The target is a type 1 glutamine amidotransferase-like domain-containing protein from an unclassified Rhodococcus.

Target sequence: MLWVRGGNTFVLRAQMARSGADDVLRDLLRNDSLVYAGYSAGACVMTPTLRGLDSSDDPSEVFGTCGMQPIWEGLGVVPFAIVPHHPPATPSGGEETVPLEDAAAVRRTVAALRVAGIEYCTLTDEQVIVVDGESTELM

Starting minibinder: GINLSSLSNGFLVGIIIGRTISEPDPESEKEAVKELEEALKDVIVYDEEGNPQIVVLRDEEEIEKLMKEDPMLARAVEILEKYRKRR

Computed backbone of the complex, before any changes:
Amino acid sequence: MLWVRGGNTFVLRAQMARSGADDVLRDLLRNDSLVYAGYSAGACVMTPTLRGLDSSDDPSEVFGTCGMQPIWEGLGVVPFAIVPHHPPATPSGGEETVPLEDAAAVRRTVAALRVAGIEYCTLTDEQVIVVDGESTELM
Amino acid sequence: GINLSSLSNGFLVGIIIGRTISEPDPESEKEAVKELEEALKDVIVYDEEGNPQIVVLRDEEEIEKLMKEDPMLARAVEILEKYRKRR
């Protein structure tokens, strides 16, 4: 099992590229050879694009840490972007676990992805995406 | 905005990937972990708490040990076990 925690998504992505671990991991997951689990940056790095994440993570940290320019392409193991911290979609009288300012920022990220024609999945703080072969389930 | 790297206790915004969840192949998994460890041996990245951001877990014993200290991993394993029971 590979367990990947939060951090700067751009730095994580660059370190994977610099080491070649991105190619190894991509191949192993395509061959269904291990379990990958990740949250925050660990989830987002698996998507096709890191577009929108620069409002939360500073891409310029890549140069200071790795001596590289930031990489905007994710590993592409899943075919959609992930928008975390999304307010619950269920009409529950406006109950939110995310502050109003942060919820507005999340909605702006969604709008930007829609304008760009990028497929995305929103996650509340209590949801997880499980990918098993060709099956994808929101839990 | 939101800093994805600053997620707090009791919340998991994440992904779990792998078909080997239901029907493990120990030889294939052992070789995969070995290849990944070699690729990652010089990768040094830390989370905001100073813990290693990338963790290779070789077997159930290592997973169970880390779960006692990592609530996010414990939540991920709980979800994984629920998924397995449904299949």

Nothing here was measured in a lab: every structure and every effect on binding is a model's prediction.

How would you classify the effect of V13P with N51R on interface affinity: enhancing, neutral or detrimental? Enhancing, the model predicts, and the pair carries forward into the running best. Like the valine before it, the binder's Pro13 sits in a loop and brushes the target's Tyr39, Asp125 and Gln127, now adding His85 and Thr124. Proline may help by stiffening that loop. The binder's Arg51 lies against the target's Arg5, which asparagine only grazed. Like charges repel, but arginines can also stack. Either mutation could be responsible.

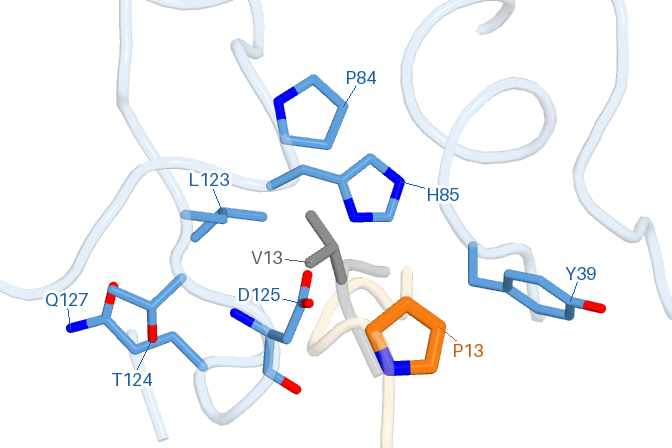
V13P near the target's Tyr39, His85 and Asp125, with the old side chain gray, the new one orange and target residues blue. Only one of the repeated predictions is pictured each time, with dashes for its possible hydrogen bonds; the text goes by what most predictions agree on, which may be fewer bonds.

If we swap in F11K, T20N and I21L, does the binder hold onto the target any differently? Yes, it is predicted to hold on better, and all three join the running best. In the binder's loops, Leu21 keeps isoleucine's backbone hydrogen bond to the target's Asp132 and adds a nonpolar contact with Val35. Lys11 skims the target's acidic Asp125 and Glu126, a plausible charge match where phenylalanine had no lasting partner. The binder's Asn20 makes only light contact, as threonine did.

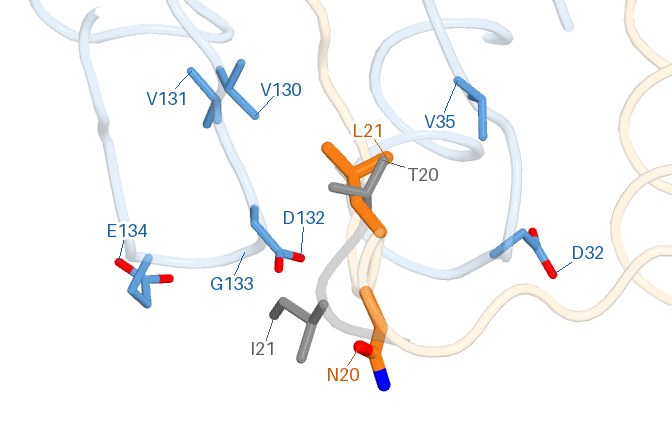
I21L and T20N beside the target's Asp32, Val35 and Asp132.

In which direction do G14V and I17T push binding? Downward, by prediction. Both sit in the binder's first strand, which pairs with target strands. Val14 gains contact with the target's Val128 but loses glycine's backbone bond to Gln127. Thr17 keeps the target's Tyr36 and hydrogen-bonds to the backbone of Val131, but no longer reaches Met46 or Val77. A small polar side chain probably underfills this greasy pocket.

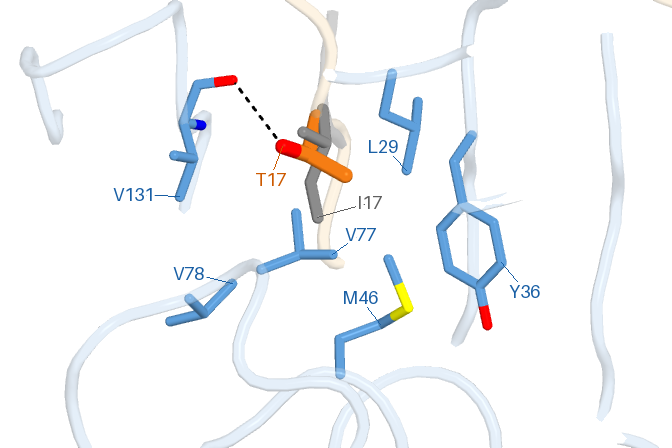
I17T among the target's Tyr36, Met46, Val77 and Val131.

How do I15F, G18R and R19Y affect the thermodynamic favourability of binding? The computed favourability goes down. The binder's Ile15 nestles against the target's Ala43, Ile129 and Val131 and bonds to the backbone of Gly38. Phenylalanine manages only glancing contacts, suggesting the ring fits poorly. The binder's Arg18 gains a salt bridge to the target's Asp32 but gives up glycine's backbone bonds to Val131 and Gly133, and Tyr19 loses its own bond to Gly133.

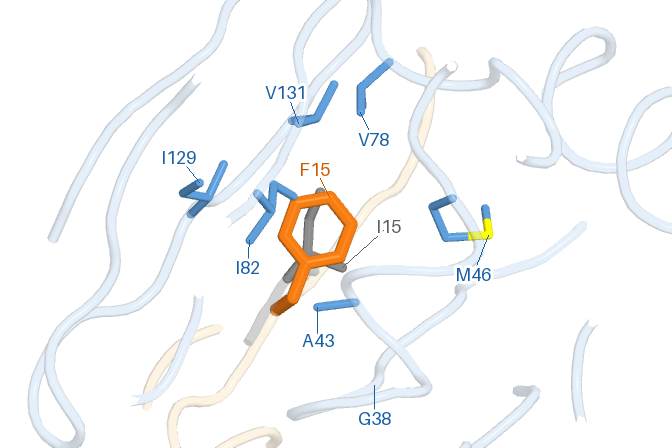
I15F near the target's Gly38, Ala43, Ile129 and Val131.

What do P13V, I17T and R51K do to complex formation? It is predicted to be disfavoured. The binder's Val13 keeps the contacts proline makes in the running best, including a backbone bond to the target's Ser40, and Lys51 still rests against the target's Arg5. Thr17 again lets go of the target's Met46 and Val77. That repeated loss makes it a suspect, though it is never tested alone.

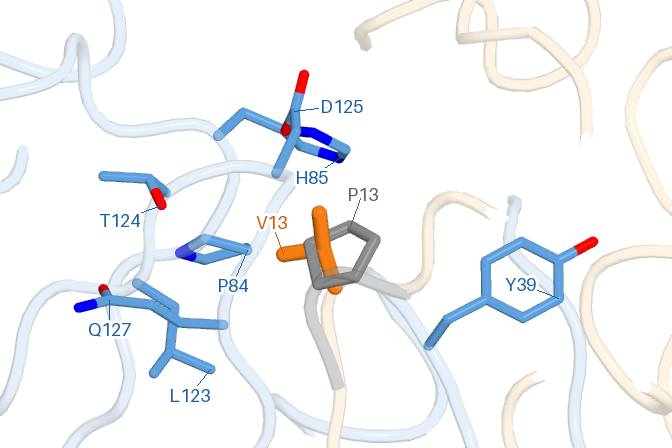
P13V beside the target's Ser40, Pro84, His85 and Asp125 region of the chain.

Are D25S, A32L and R51E a good idea or a bad idea for binding? A bad idea, as predicted binding drops. In the binder's first helix, Leu32 keeps alanine's contact with the target's Leu28 and adds Asp32, Ser33 and Leu34. The binder's Ser25 loses a faint touch on the target's Ser33, as Glu29 loses its contact there. Glu51 looks like a natural partner for the target's Arg5, yet hardly meets it. An opposite charge nearby does not guarantee a salt bridge.

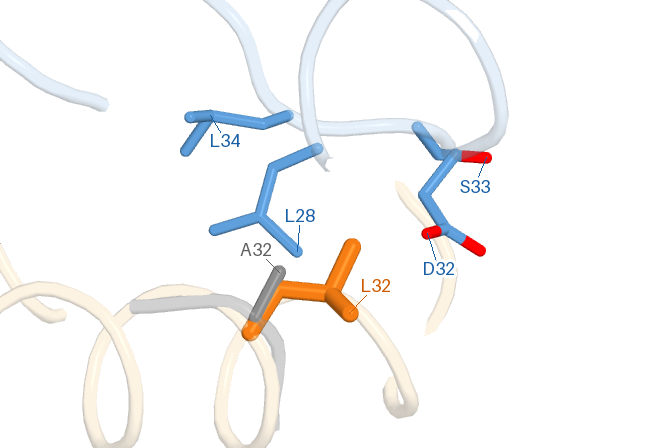
A32L next to the target's Leu28, Asp32, Ser33 and Leu34.

Are I15D and V43S enhancing, neutral or detrimental for affinity? Strongly detrimental, according to the model. The binder's Asp15 abandons the pocket formed by the target's Ala43, Ile129 and Val131, turning up instead by Ser40, Pro84 and Leu123. The strand appears to slip, since the binder's Ile17 now touches the target's Ala43. The cost of burying a charge is a likely cause. The binder's loop position 43 just skims the target's Gln15 and Ser19 either way.

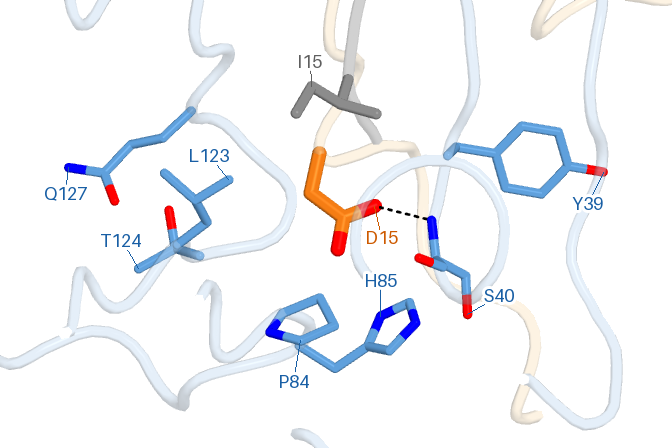
I15D near the target's Ser40, Pro84 and Leu123, with the old binder laid onto the new pose.

With I15V and E48T swapped in, does the binder's hold change? Not really. It is predicted to be about the same, and the running best stays. The binder's Val15 preserves the backbone bond to the target's Gly38 and the contact with Ala43, trading Ile129 and Val131 for Tyr36. Valine is nonpolar and branched near the backbone like isoleucine, which may be why it is tolerated. The binder's loop position 48 only grazes the target's Gly6, before and after.

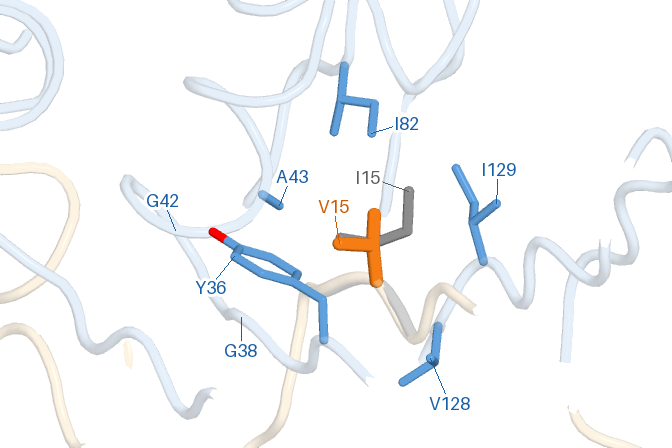
I15V among the target's Tyr36, Gly38, Ala43 and Ile129.

Which way do L21N, E48K and L73I move binding? Sharply downward, in the prediction. The binder's Asn21 loses leucine's contact with the target's Val35 and its backbone bond to Asp132, perhaps releasing an anchor just past the strand. In the binder's third helix, Ile73 keeps the target's Trp3 and adds Met1, while Lys48 remains marginal. The binder's Leu12 also leaves the target's Trp3 and Tyr39, so the disturbance spreads beyond the mutated sites.

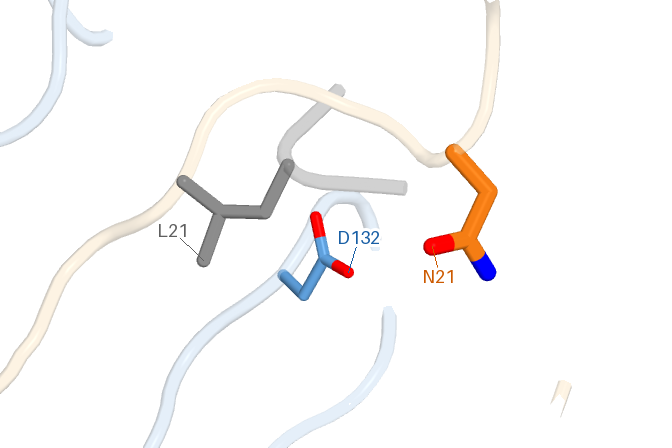
L21N and the target's Asp132, with the old binder laid onto the new pose.

What happens to the favourability of binding with D25Y, E29V and D70F? The modelled favourability falls a long way. The binder's Glu29, in the first helix, hydrogen-bonds to the backbone of the target's Met1 and Val35, which a valine side chain cannot do. The binder's Asp70 hydrogen-bonds to the target's Trp3 and forms a salt bridge with Arg5; phenylalanine merely leans on both. Tyr25 picks up the target's Met1 and Leu34, apparently too little to replace those polar links.

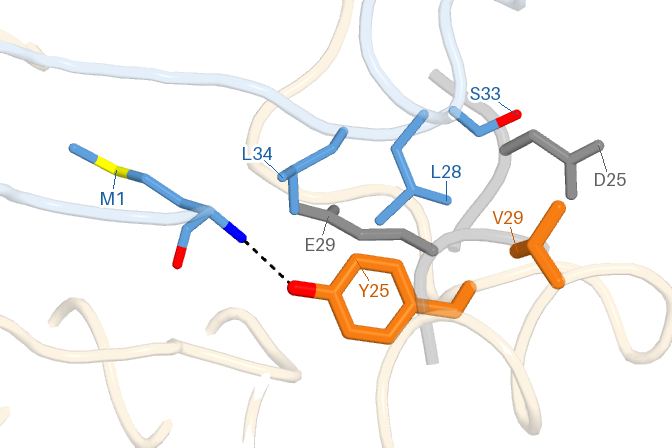
E29V and D25Y near the target's Met1, Ser33 and Leu34, with the old binder laid onto the new pose.

What would you predict for complex formation with D25E and M72L? The model disfavours it. The binder's Glu25 loses aspartate's slight contact with the target's Ser33, and Leu72, in the third helix, touches the target's Trp3 and Tyr39 just as methionine does. These local contacts explain little, although the binder's Leu12 does slip off the target's Trp3 and Val128.

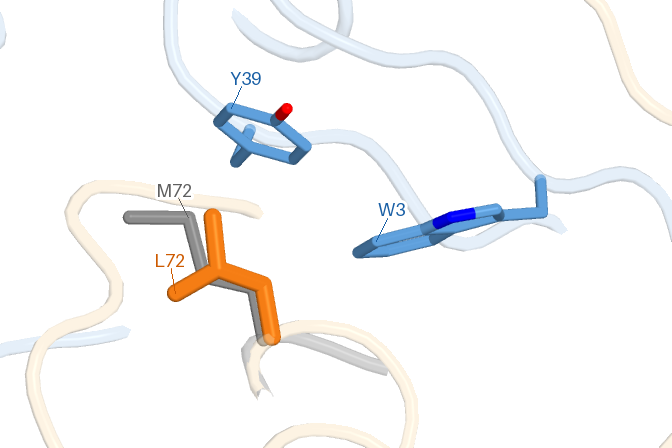
M72L against the target's Trp3 and Tyr39.

So, G14L with R51Y: good or bad for binding? Neither, really. Predicted binding holds steady, and the running best is kept. The binder's Leu14 loses glycine's backbone bond to the target's Gln127 but reaches Trp3, Tyr39 and Val128. Meanwhile the binder's Leu12 leaves the target's Trp3 and Val128, so one leucine may simply be standing in for another. Tyr51 scarcely meets the target's Arg5, which suggests arginine is not essential at that binder position.

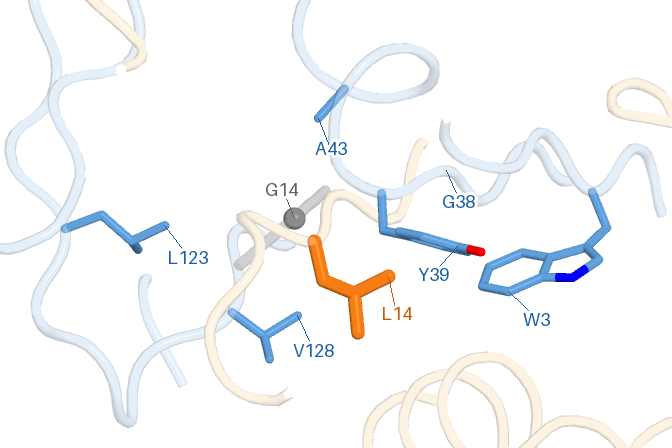
G14L among the target's Trp3, Tyr39 and Val128.

Where do I15L and L21Y fall: enhancing, neutral or detrimental? Detrimental to predicted affinity. The binder's Leu15 keeps the backbone bond to the target's Gly38 and, while losing Val131, extends to Met46, Val78 and Ile82. Tyr21, however, loses the target's Val35 and Asp132 and finds no stable partner, and the binder's Gly18 loses its bond to the target's Gly133. The trouble may lie at that end of the strand, though the mutations cannot be separated.

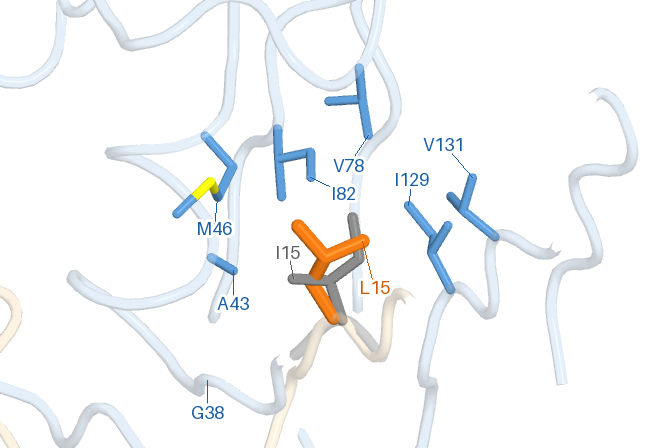
I15L among the target's Ala43, Met46, Val78, Ile82 and Ile129.

Does the binder hold on differently with L12Y and L57T? Yes, it is predicted to lose some hold. The binder's Tyr12 keeps the target's Val128 and the backbone bond to Asp125, but leaves Trp3 and Tyr39 for the acidic Asp125 and Glu126. In the binder's second strand, Thr57 stays paired with the target's Met1 but swaps nonpolar contact for another hydrogen bond. Both give up hydrophobic contact, which may account for the decline.

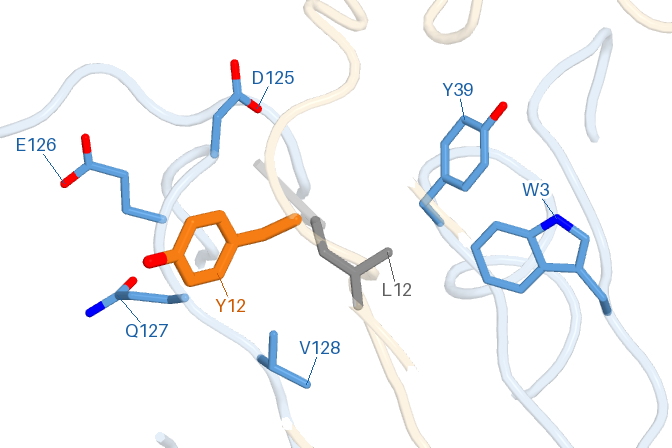
L12Y near the target's Trp3, Tyr39, Asp125, Glu126 and Val128.

In which direction do I16G, R51N and L73F take binding? Steeply downward, the model says. The binder's Gly16 retains backbone bonds to the target's Ile129 and Val131 but has no side chain to cover Val128. Glycine is also a poor strand former, so a second one beside Gly14 and Gly18 may leave the segment too floppy. The binder's Asn51 withdraws to the fringe of the target's Arg5, and Phe73 keeps the target's Trp3 while adding Met1.

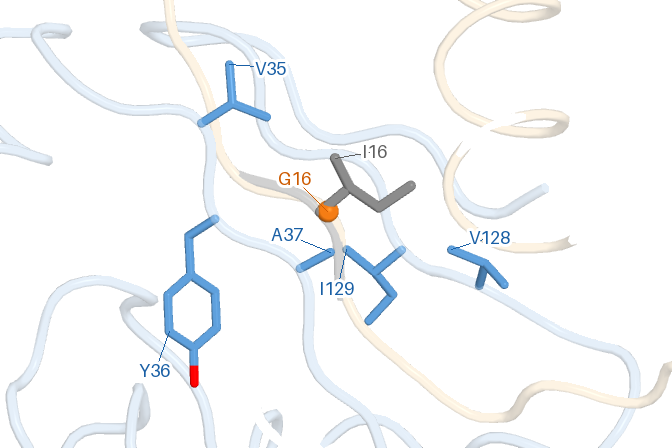
I16G near the target's Val35, Ala37, Val128 and Ile129.

How is the favourability of binding affected by I16W, I17K and Q53W? It is computed to drop heavily. The binder's Trp16 trades the target's Val128 for Met1, Val35, Ala37 and Val130. Lys17 forms a salt bridge with the target's Asp32, but threads a charged side chain past nonpolar Met46, Val77 and Val131, probably at a cost. The binder's Trp53 spreads over the target's Gly7, Asn8 and Val11 while forfeiting glutamine's side-chain hydrogen bonds to the backbone of Arg5 and Gly6.

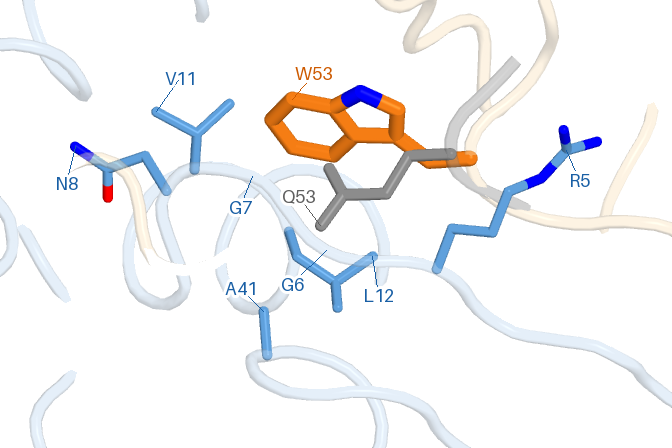
Q53W beside the target's Arg5, Gly6, Asn8, Val11 and Leu12.

The best design overall comes from the second round and carries F11K, V13P, T20N, I21L and N51R. It is predicted to bind far better than the start, with a confidently modelled interface.

Final sequence: GINLSSLSNGKLPGIIIGRNLSEPDPESEKEAVKELEEALKDVIVYDEEGRPQIVVLRDEEEIEKLMKEDPMLARAVEILEKYRKRR

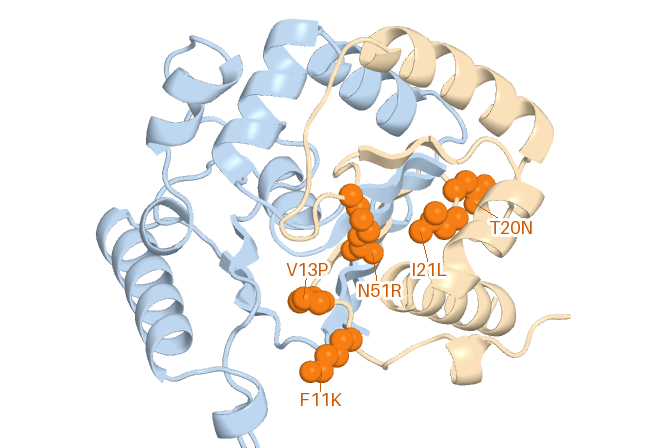
The final complex, with the target pale blue, the binder pale orange and the side chains that differ from the start as orange spheres.

The predictions favour a binder that completes the target's sheet, with binder residues 14 to 18 pairing with the target's Tyr36, Gly38 and the stretch from Gln127 to Gly133. That strand does best with branched nonpolar side chains: isoleucine or valine at 15, and isoleucine at 16 and 17. At its ends, the favoured design has Leu12 against the target's Trp3 and Tyr39, Pro13 beside His85, and Leu21 against Val35.

Elsewhere, the predictions favour keeping the binder's second strand paired with the target's Met1 and Trp3, and its Met72 and Leu73 around that tryptophan. The binder's Glu29, Gln53 and Asp70 supply polar links worth preserving, while position 51 appears more forgiving.

Most of these lessons are inferred from grouped mutations, but the modelled results argue against charged or small polar residues in the strand's nonpolar pockets, aromatic rings at binder positions 12, 15, 16 and 21, glycine at 16, and trading hydrogen bonds for bulk.